A tyrosine stood at the center of the site, projecting from a helix among methionines and leucines, with charged side chains to either side. It belonged to YlbF, a cell fate regulator of the YheA/YmcA/DUF963 family from Negativicoccus succinicivorans, and the binder set against it was a helical miniprotein of 89 residues.

Target sequence: MNMYDDAYNLAKSIRESAEMKQLIAAKEKLAQDASAKDLAEEFLALQMEAEYRRMLQKTDGWDGMEKLQSLQVMVQNNSLASEYLHAFMRWQQVAADIQKIVSDAISEGVPDLSRFAPAEGKQ

Starting binder sequence: GEEEFDEALDRLLDVARDLARKGRPFRDAEDEIIDLILEMARASGAEEEEDEIVSTFRSGSEIAGDANSLFFYTIGEVLLKLNERLKAQ

Predicted complex (target, then binder):
């Protein structure tokens, strides 16, 4: 079996997954309520930024954490936004897992970036 | 230095957040994103490695295609390496 056949089978599995089906169903419900849709989209965009800032330890002085907390309360009080965001975050984890599997295999031939990382001792 | 890094990071995250809110793939602004990452590389003392950073980013971006969650992880890996180098200055 060659890797292109495996890639197509993976794509089929992704499209048929319970996570994708739940996400699509929740997205279709969300599309019927513009207010819920706007809320969910704003939360997702800010959550993405918060994730990067937490990873980089650069949250001090950024007012987005307070805004994110406010949006989370609004999401909890909106069942359409809540259902969609739960399905999306579950899907996002699946997508990240798949990407890491593929990326790890491919990156064996990519330049090692560790020389950009801090070295022990003085530079 | 850290100030220039943080300013470029703020602009990068503004671009990414706007695309995510609009449901557009990060590849639509790939060149702008790369330019900002290179500003961060210069601020962290990694300017001699710019070609390798671009190559690594574009390779990961090619795998991600229009899938923003996958492109998100590619950006994150590069940002982590650059931020660690900044802290070592």
């Amino acid at each position: 079996m060659n890797m292109y056949d495996d890639a197509y089978n993976l794509a089929k599995s992704i499209r048929e997954s319970a996570e994708m089906k739940q996400l699509i169903a929740a997205k279709e419900k969300l599309a019927q309520d513009a207010s819920a849709k706007d809320l969910a989209e704003e939360f997702l965009a800010l959550q993405m930024e918060a994730e990067y800032r937490r990873m980089l330890q650069k949250t001090d002085g950024w007012d987005g954490m307070e805004k994110l907390q406010s949006l989370q309360v609004m999401v909890q009080n909106n069942s359409l936004a809540s259902e969609y965001l739960h399905a999306f975050m579950r899907w996002q984890q699946v997508a990240a897992d798949i990407q890491k599997i593929v990326s790890d295999a491919i990156s064996e031939g990519v330049p090692d970036l560790s020389r950009f990382a801090p070295a022990e001792g003085k530079q | 230095g850290e100030e220039e890094f943080d300013e470029a990071l703020d602009r990068l995250l503004d671009v990414a957040r706007d695309l995510a809110r609009k449901g557009r793939p990060f590849r639509d602004a790939e060149d702008e994103i790369i330019d900002l990452i290179l500003e961060m590389a210069r601020a962290s003392g990694a300017e001699e490695e710019e070609d390798e950073i671009v190559s690594t980013f574009r390779s990961g971006s090619e795998i991600a295609g229009d899938a923003n969650s996958l492109f998100f992880y590619t950006i994150g890996e590069v940002l982590l390496k650059l931020n660690e180098r900044l802290k070592a200055q």

All structures and changes in binding described here were predicted, and none was measured.

In the starting model, binder helices 1 and 4 supplied most of the interface, lying along the target from Ala45 to Lys58. Each mutant was compared with the parent sequence, meaning the best design up to that point, and its mutations were carried forward only if it ranked higher.

The first mutant combined R21Y and K81T, which on this prediction would make binding weaker. Binder Arg21 had only grazed target Glu41, Glu42 and Ala45, and binder Lys81 had brushed target Leu113 and Phe116. The mutant could not be placed reliably on the target. Removing a positive charge near the glutamates may have mattered, since electrostatic attraction does not require close packing.

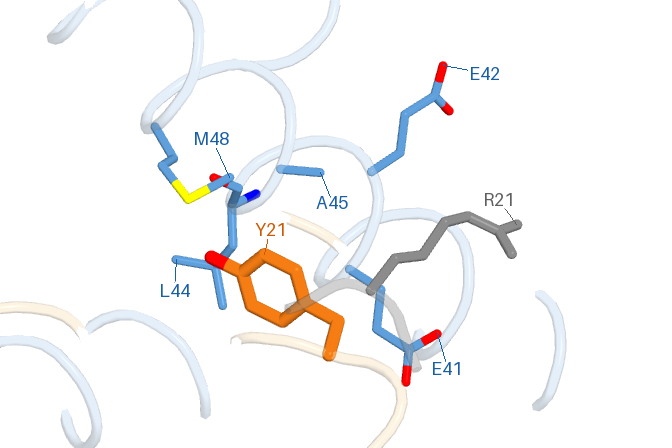
R21Y near target Glu41, Glu42 and Ala45, with the old side chain in gray, the new one in orange and target residues in blue. Dashes in these pictures mark polar contacts in a single prediction; some don't hold up in repeat predictions, and the text doesn't count them.

The expected effect of L13Y and L70G on affinity was strongly detrimental. In helix 1, binder Leu13 had nestled among target Glu49, Tyr52 and Arg53, while Leu70 in helix 4 had rested on target Gln99. No dependable complex emerged. Tyrosine may have been too large for its space, and glycine both removes a side chain and tends to loosen a helix.

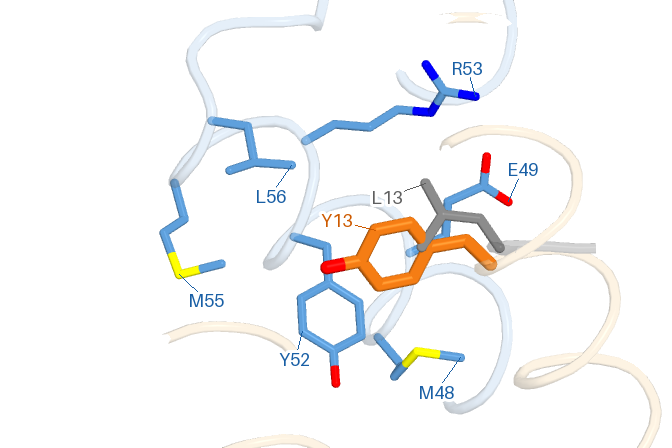
L13Y among target Glu49, Tyr52 and Arg53, with the mutant laid onto the parent's pose.

For N83S with E84K, both in helix 4, the computed call was worse. Binder Asn83 had lain against target Leu56 and hydrogen-bonded to its backbone, whereas binder Glu84 had scarcely reached target Pro118. The new pose was uncertain. Serine might have been too short for that hydrogen bond, although the neighboring charge reversal could also have contributed.

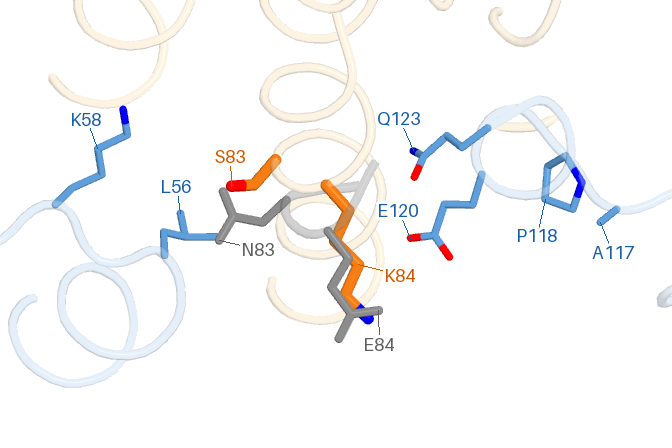
N83S and E84K with target Leu56, Lys58 and Pro118.

Following L79W and R85Y, the target was predicted to be bound far less well than by the parent sequence. From helix 4, binder Leu79 had covered target Tyr52 and Leu56, and binder Arg85 had leaned on target Phe116. Crowding by the bulky tryptophan was a plausible cause, but there was no trustworthy pose in which to check it.

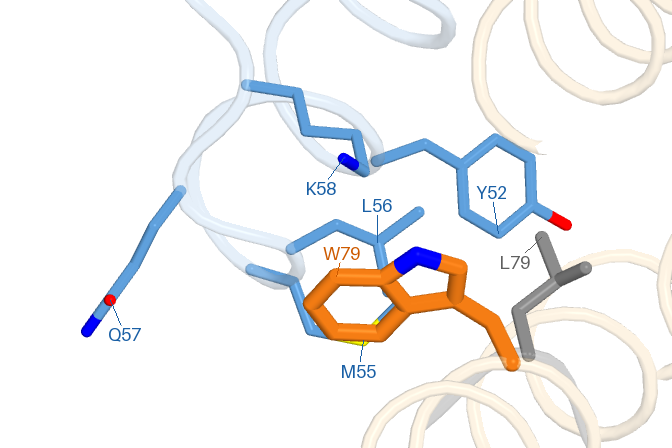
L79W beside target Tyr52, Met55 and Leu56, with the mutant laid onto the parent's pose.

E2D and R17I, both in helix 1, amounted to a predicted setback. Binder Glu2 had formed a salt bridge with target Lys58, and binder Arg17 had formed another with target Glu49 while lying over Ala45. The mutant's placement was unresolved. Aspartate keeps a charge on a shorter reach and isoleucine has none, so weaker charge pairing was a reasonable inference.

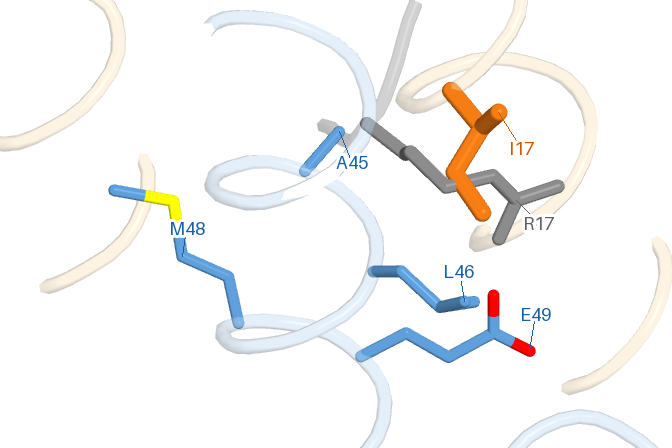
R17I near target Ala45 and Glu49.

All told, the mutant carrying F5Q and Y73N was expected to bind much more weakly. Binder Phe5, in helix 1, had pressed against target Lys58, while Tyr73, in helix 4, had made only glancing contact with target Gln99. No reliable pose was obtained. Exchanging aromatic rings for polar amides may have cost packing at the interface or within the binder itself.

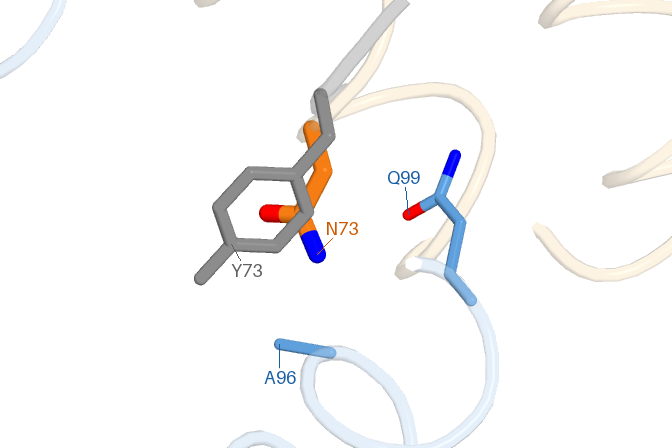
Y73N near target Ala96 and Gln99.

Pairing F5Q with L79I would, on this prediction, make binding much weaker. The model could not settle what became of binder Phe5's contact with target Lys58, or binder Leu79's with target Tyr52 and Leu56. Suspicion fell on F5Q, shared with the previous mutant, but isoleucine branches closer to the backbone than leucine and need not fit the same space.

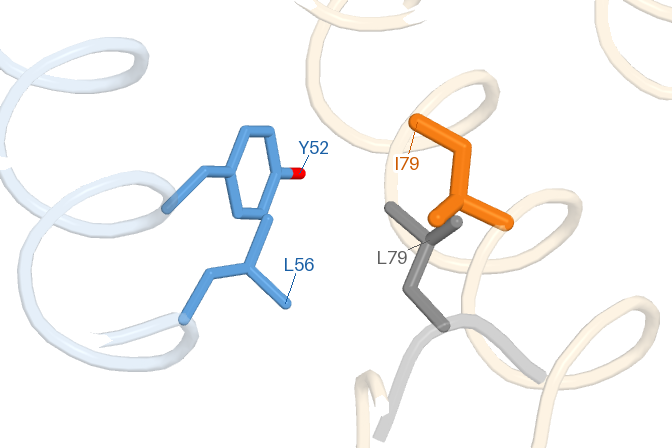
L79I beside target Tyr52 and Leu56.

The computed effect of A20I and S69F on affinity was strongly beneficial. In helix 1, binder Ala20 had reached only target Ala45, whereas Ile20 spread across Leu44, Ala45 and Met48. In helix 4, binder Ser69 had skimmed target Gln92, whereas Phe69 settled on Ala95 and Ala96. The pose shifted, bringing binder Arg17 against target Glu49 and drawing binder Leu9 and Leu79 off target Lys58 and Tyr52, respectively. Greater burial of nonpolar surface probably explained the gain, though neither mutation could be credited alone. Both entered the parent sequence.

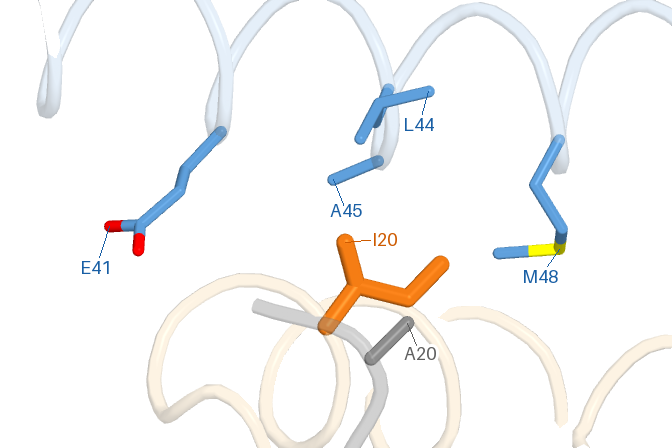
A20I against target Leu44, Ala45 and Met48.

For A16M with R17K, neighbors in helix 1, the prediction came out better. Binder Ala16 had touched target Met48, and the longer Met16 extended to Tyr52 as well. Binder Lys17 preserved the arginine's packing and its salt bridge to target Glu49, and binder Leu79 returned to target Tyr52. The contacts suggested that a flexible methionine filled spare room, although it was not tested alone. Both mutations were carried forward.

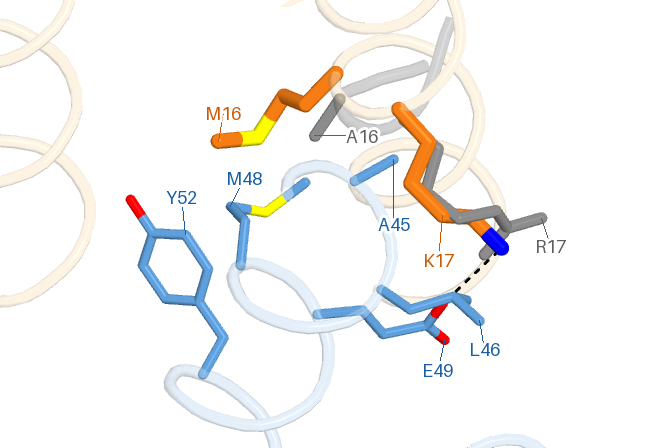
A16M and R17K with target Met48, Glu49 and Tyr52.

Following I20V and E49P, the target was expected to be bound about as well as by the parent sequence, which was retained. Binder Val20 still met target Leu44, Ala45 and Met48, and binder Phe26 gained contact with that methionine, so a smaller branched side chain apparently sufficed. The binder's own Glu49, in helix 3, had merely brushed target Phe116, and proline there made no lasting contact.

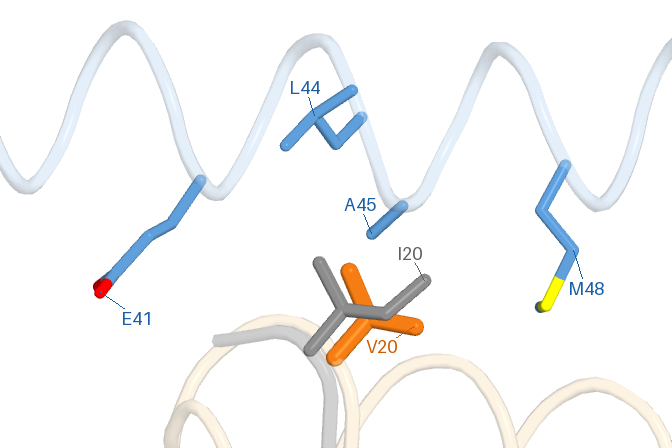
I20V against target Leu44, Ala45 and Met48.

E49F and E77A amounted to a neutral change in the model and were not kept. Binder Phe49 leaned on target Arg115, while binder position 77 had no stable contact before or after. Elsewhere, binder Phe69 gained target Gln99, but binder Phe72 and Leu79 lost target Glu51 and Tyr52, respectively. These small gains and losses may have canceled.

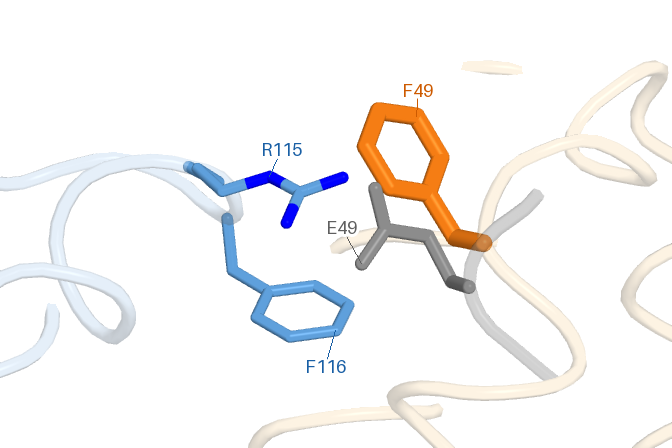
Binder mutation E49F near target Arg115 and Phe116.

Overall, the mutant with F72Q and Y73E in helix 4 was predicted to bind more strongly. Binder Phe72 had packed against target Met48, Glu51 and Tyr52. Gln72 retained only the Met48 packing and the backbone hydrogen bond to Tyr52. Binder Glu73, like the tyrosine before it, hardly met target Gln99, and binder Leu79 lost target Tyr52. The contacts did not explain the improvement. Both mutations joined the parent sequence.

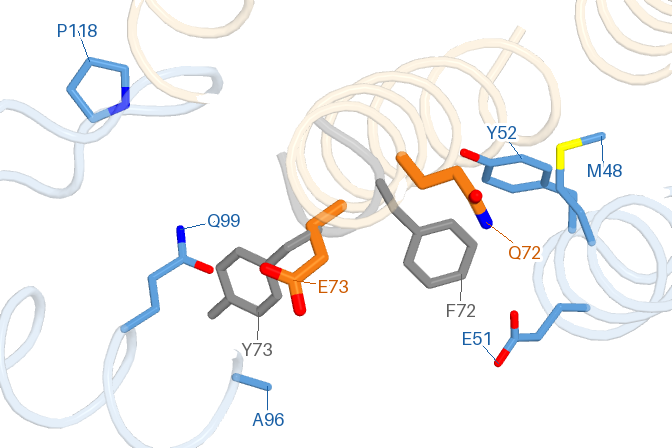
F72Q and Y73E with target Met48, Glu51, Tyr52 and Gln99.

As modelled, L13Q and G23K would make binding much weaker. Binder Gln13 stayed against target Glu49 and Tyr52 and hydrogen-bonded to the Glu49 backbone, but lost leucine's contact with Arg53. In a binder loop, Gly23 had barely reached target Glu41, whereas Lys23 pressed on both Glu41 and the like-charged Lys37. Partial burial of a polar amide, charge repulsion, or both could have outweighed the new bond.

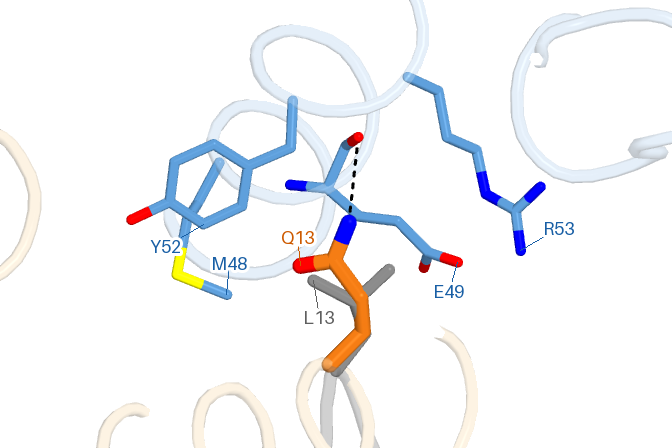
L13Q among target Glu49, Tyr52 and Arg53.

The predicted effect of M16Y and G76I on affinity was detrimental. Binder Tyr16 kept methionine's partners, target Met48 and Tyr52, and Ile76 in helix 4 packed against target Tyr52 and Met55, which glycine had only approached. Despite further gains elsewhere, binder Gln72 lost its Met48 contact and its backbone hydrogen bond, and binder Ile75 parted from target Tyr52. Added bulk around that tyrosine seemed to have displaced more useful interactions.

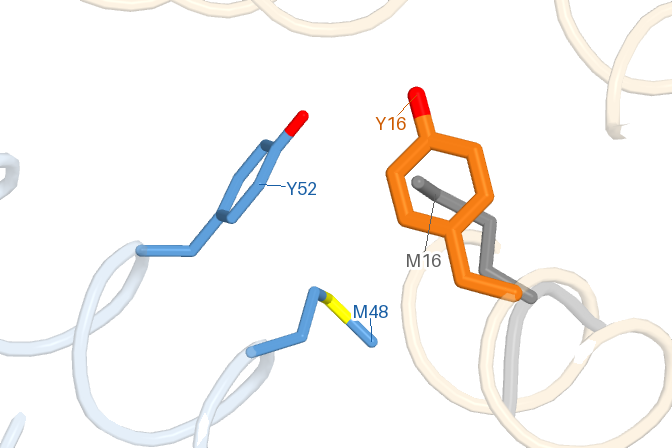
M16Y against target Met48 and Tyr52.

For E49L with T56F, the computed call was no appreciable difference, and the parent sequence stood. Neither of these positions in binder helix 3 held a steady contact with the target before or after, although binder Leu79 regained target Tyr52. The added hydrophobic groups presumably had no target surface to bury.

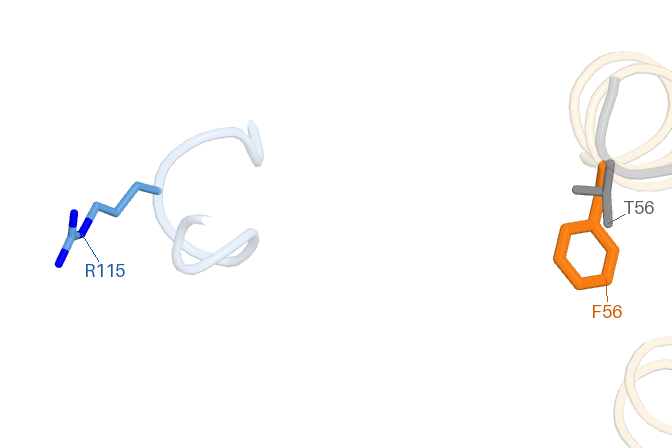
T56F with target Arg115.

Following L13A and I75V, the target was predicted to be held about as well as before, so neither was adopted. Binder Ala13 touched target Glu49 but no longer Tyr52 or Arg53. In helix 4, Val75 kept isoleucine's contact with target Tyr52 and was joined there by binder Leu79, while binder Asp10 came near the like-charged target Glu49. Position 13 thus appeared to tolerate a smaller nonpolar side chain.

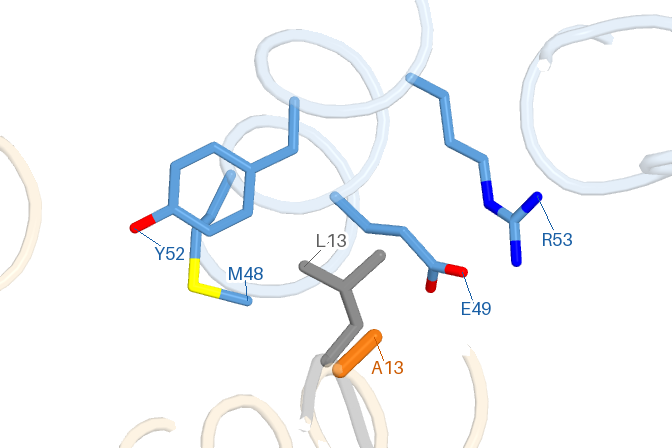
L13A among target Glu49, Tyr52 and Arg53.

D6E and L9K, in helix 1, amounted to a large predicted setback. Binder Glu6 kept aspartate's salt bridge to target Lys58 but not its packing. Binder Lys9 lay on target Leu56, as leucine had, added a hydrogen bond to its backbone and also met Lys58. The binder took up a different pose, suggesting that a charge on this hydrophobic spot, beside another lysine, suited the original arrangement poorly.

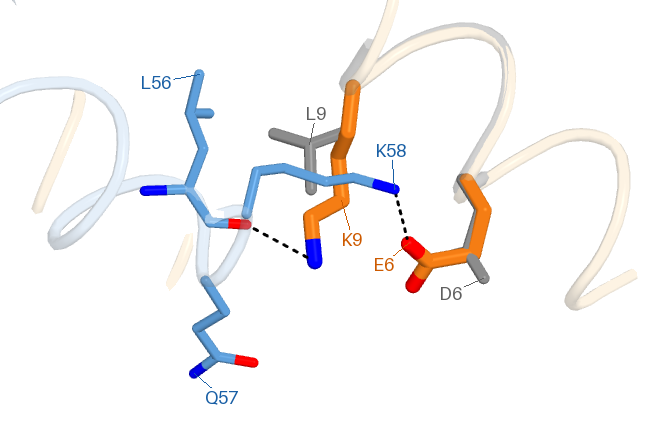
L9K and D6E near target Leu56, Gln57 and Lys58, with the parent binder laid onto the new pose.

All told, the mutant bearing M16I and L79W was expected to bind far more weakly. Binder Ile16 kept target Met48 but fell short of Tyr52, while binder Trp79 touched target Tyr52 in addition to Leu56. The pose shifted, and binder Gln72 and Leu80 lost their packing on target Met48 and Met55, respectively. Tryptophan may have wedged the surfaces apart, with isoleucine's shorter reach adding to the cost.

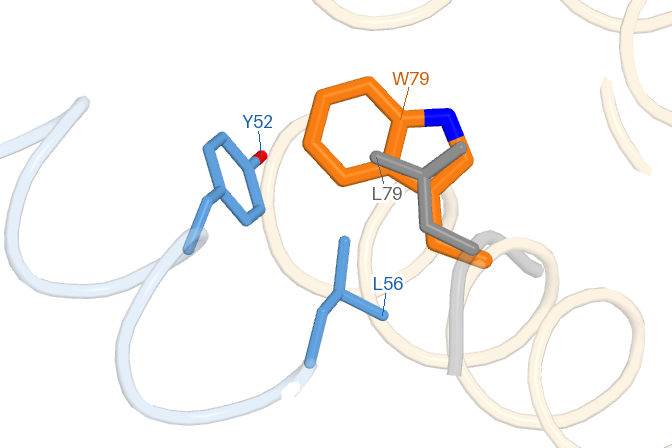
L79W beside target Tyr52 and Leu56.

The best design therefore carried A16M, R17K, A20I, S69F, F72Q and Y73E. It was predicted to bind far better than the start, and its interface was modelled with confidence.

Final binder sequence: GEEEFDEALDRLLDVMKDLIRKGRPFRDAEDEIIDLILEMARASGAEEEEDEIVSTFRSGSEIAGDANFLFQETIGEVLLKLNERLKAQ

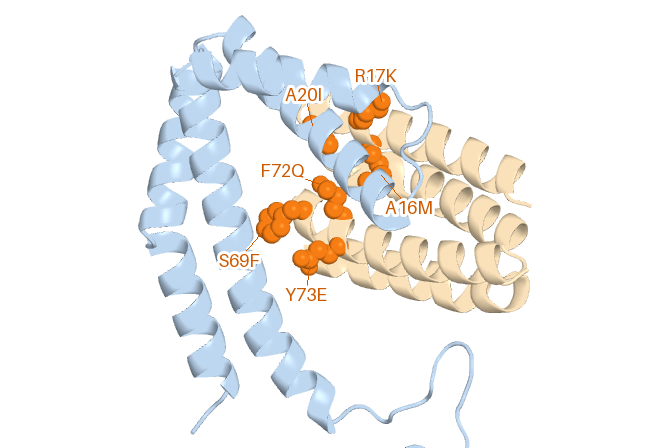
The final complex, with the target in pale blue, the binder in pale orange and side chains that differ from the start as orange spheres.

The predictions favored a binder that covered the target's hydrophobic strip of Leu44, Ala45, Met48, Tyr52, Met55 and Leu56 with moderately sized nonpolar side chains. On the binder, this meant methionine at 16, isoleucine or valine at 20 and 75, leucine or alanine at 13, and leucine at 9, 79 and 80. Binder Phe69 extended the interface to target Gln92 and Ala95, and binder Phe5 rested on target Lys58.

Around that strip, the favored design matched charges: binder Glu2 and Asp6 to target Lys58, binder Asp10 to target Arg53, and binder Lys17 and Arg21 to target Glu49 and Glu42. Hydrogen bonds linked binder Gln72, Asn83 and Lys87 to target Tyr52, Leu56 and Gln57, respectively. Changes in binder helix 3 offered no evident gain.

Because mutations came in pairs, individual liabilities remained inferences. With that caution, the predictions favored keeping large aromatic rings out of binder positions 13, 16 and 79, polar side chains out of 5, 9 and 13, and positive charges away from target Lys37 and Lys58.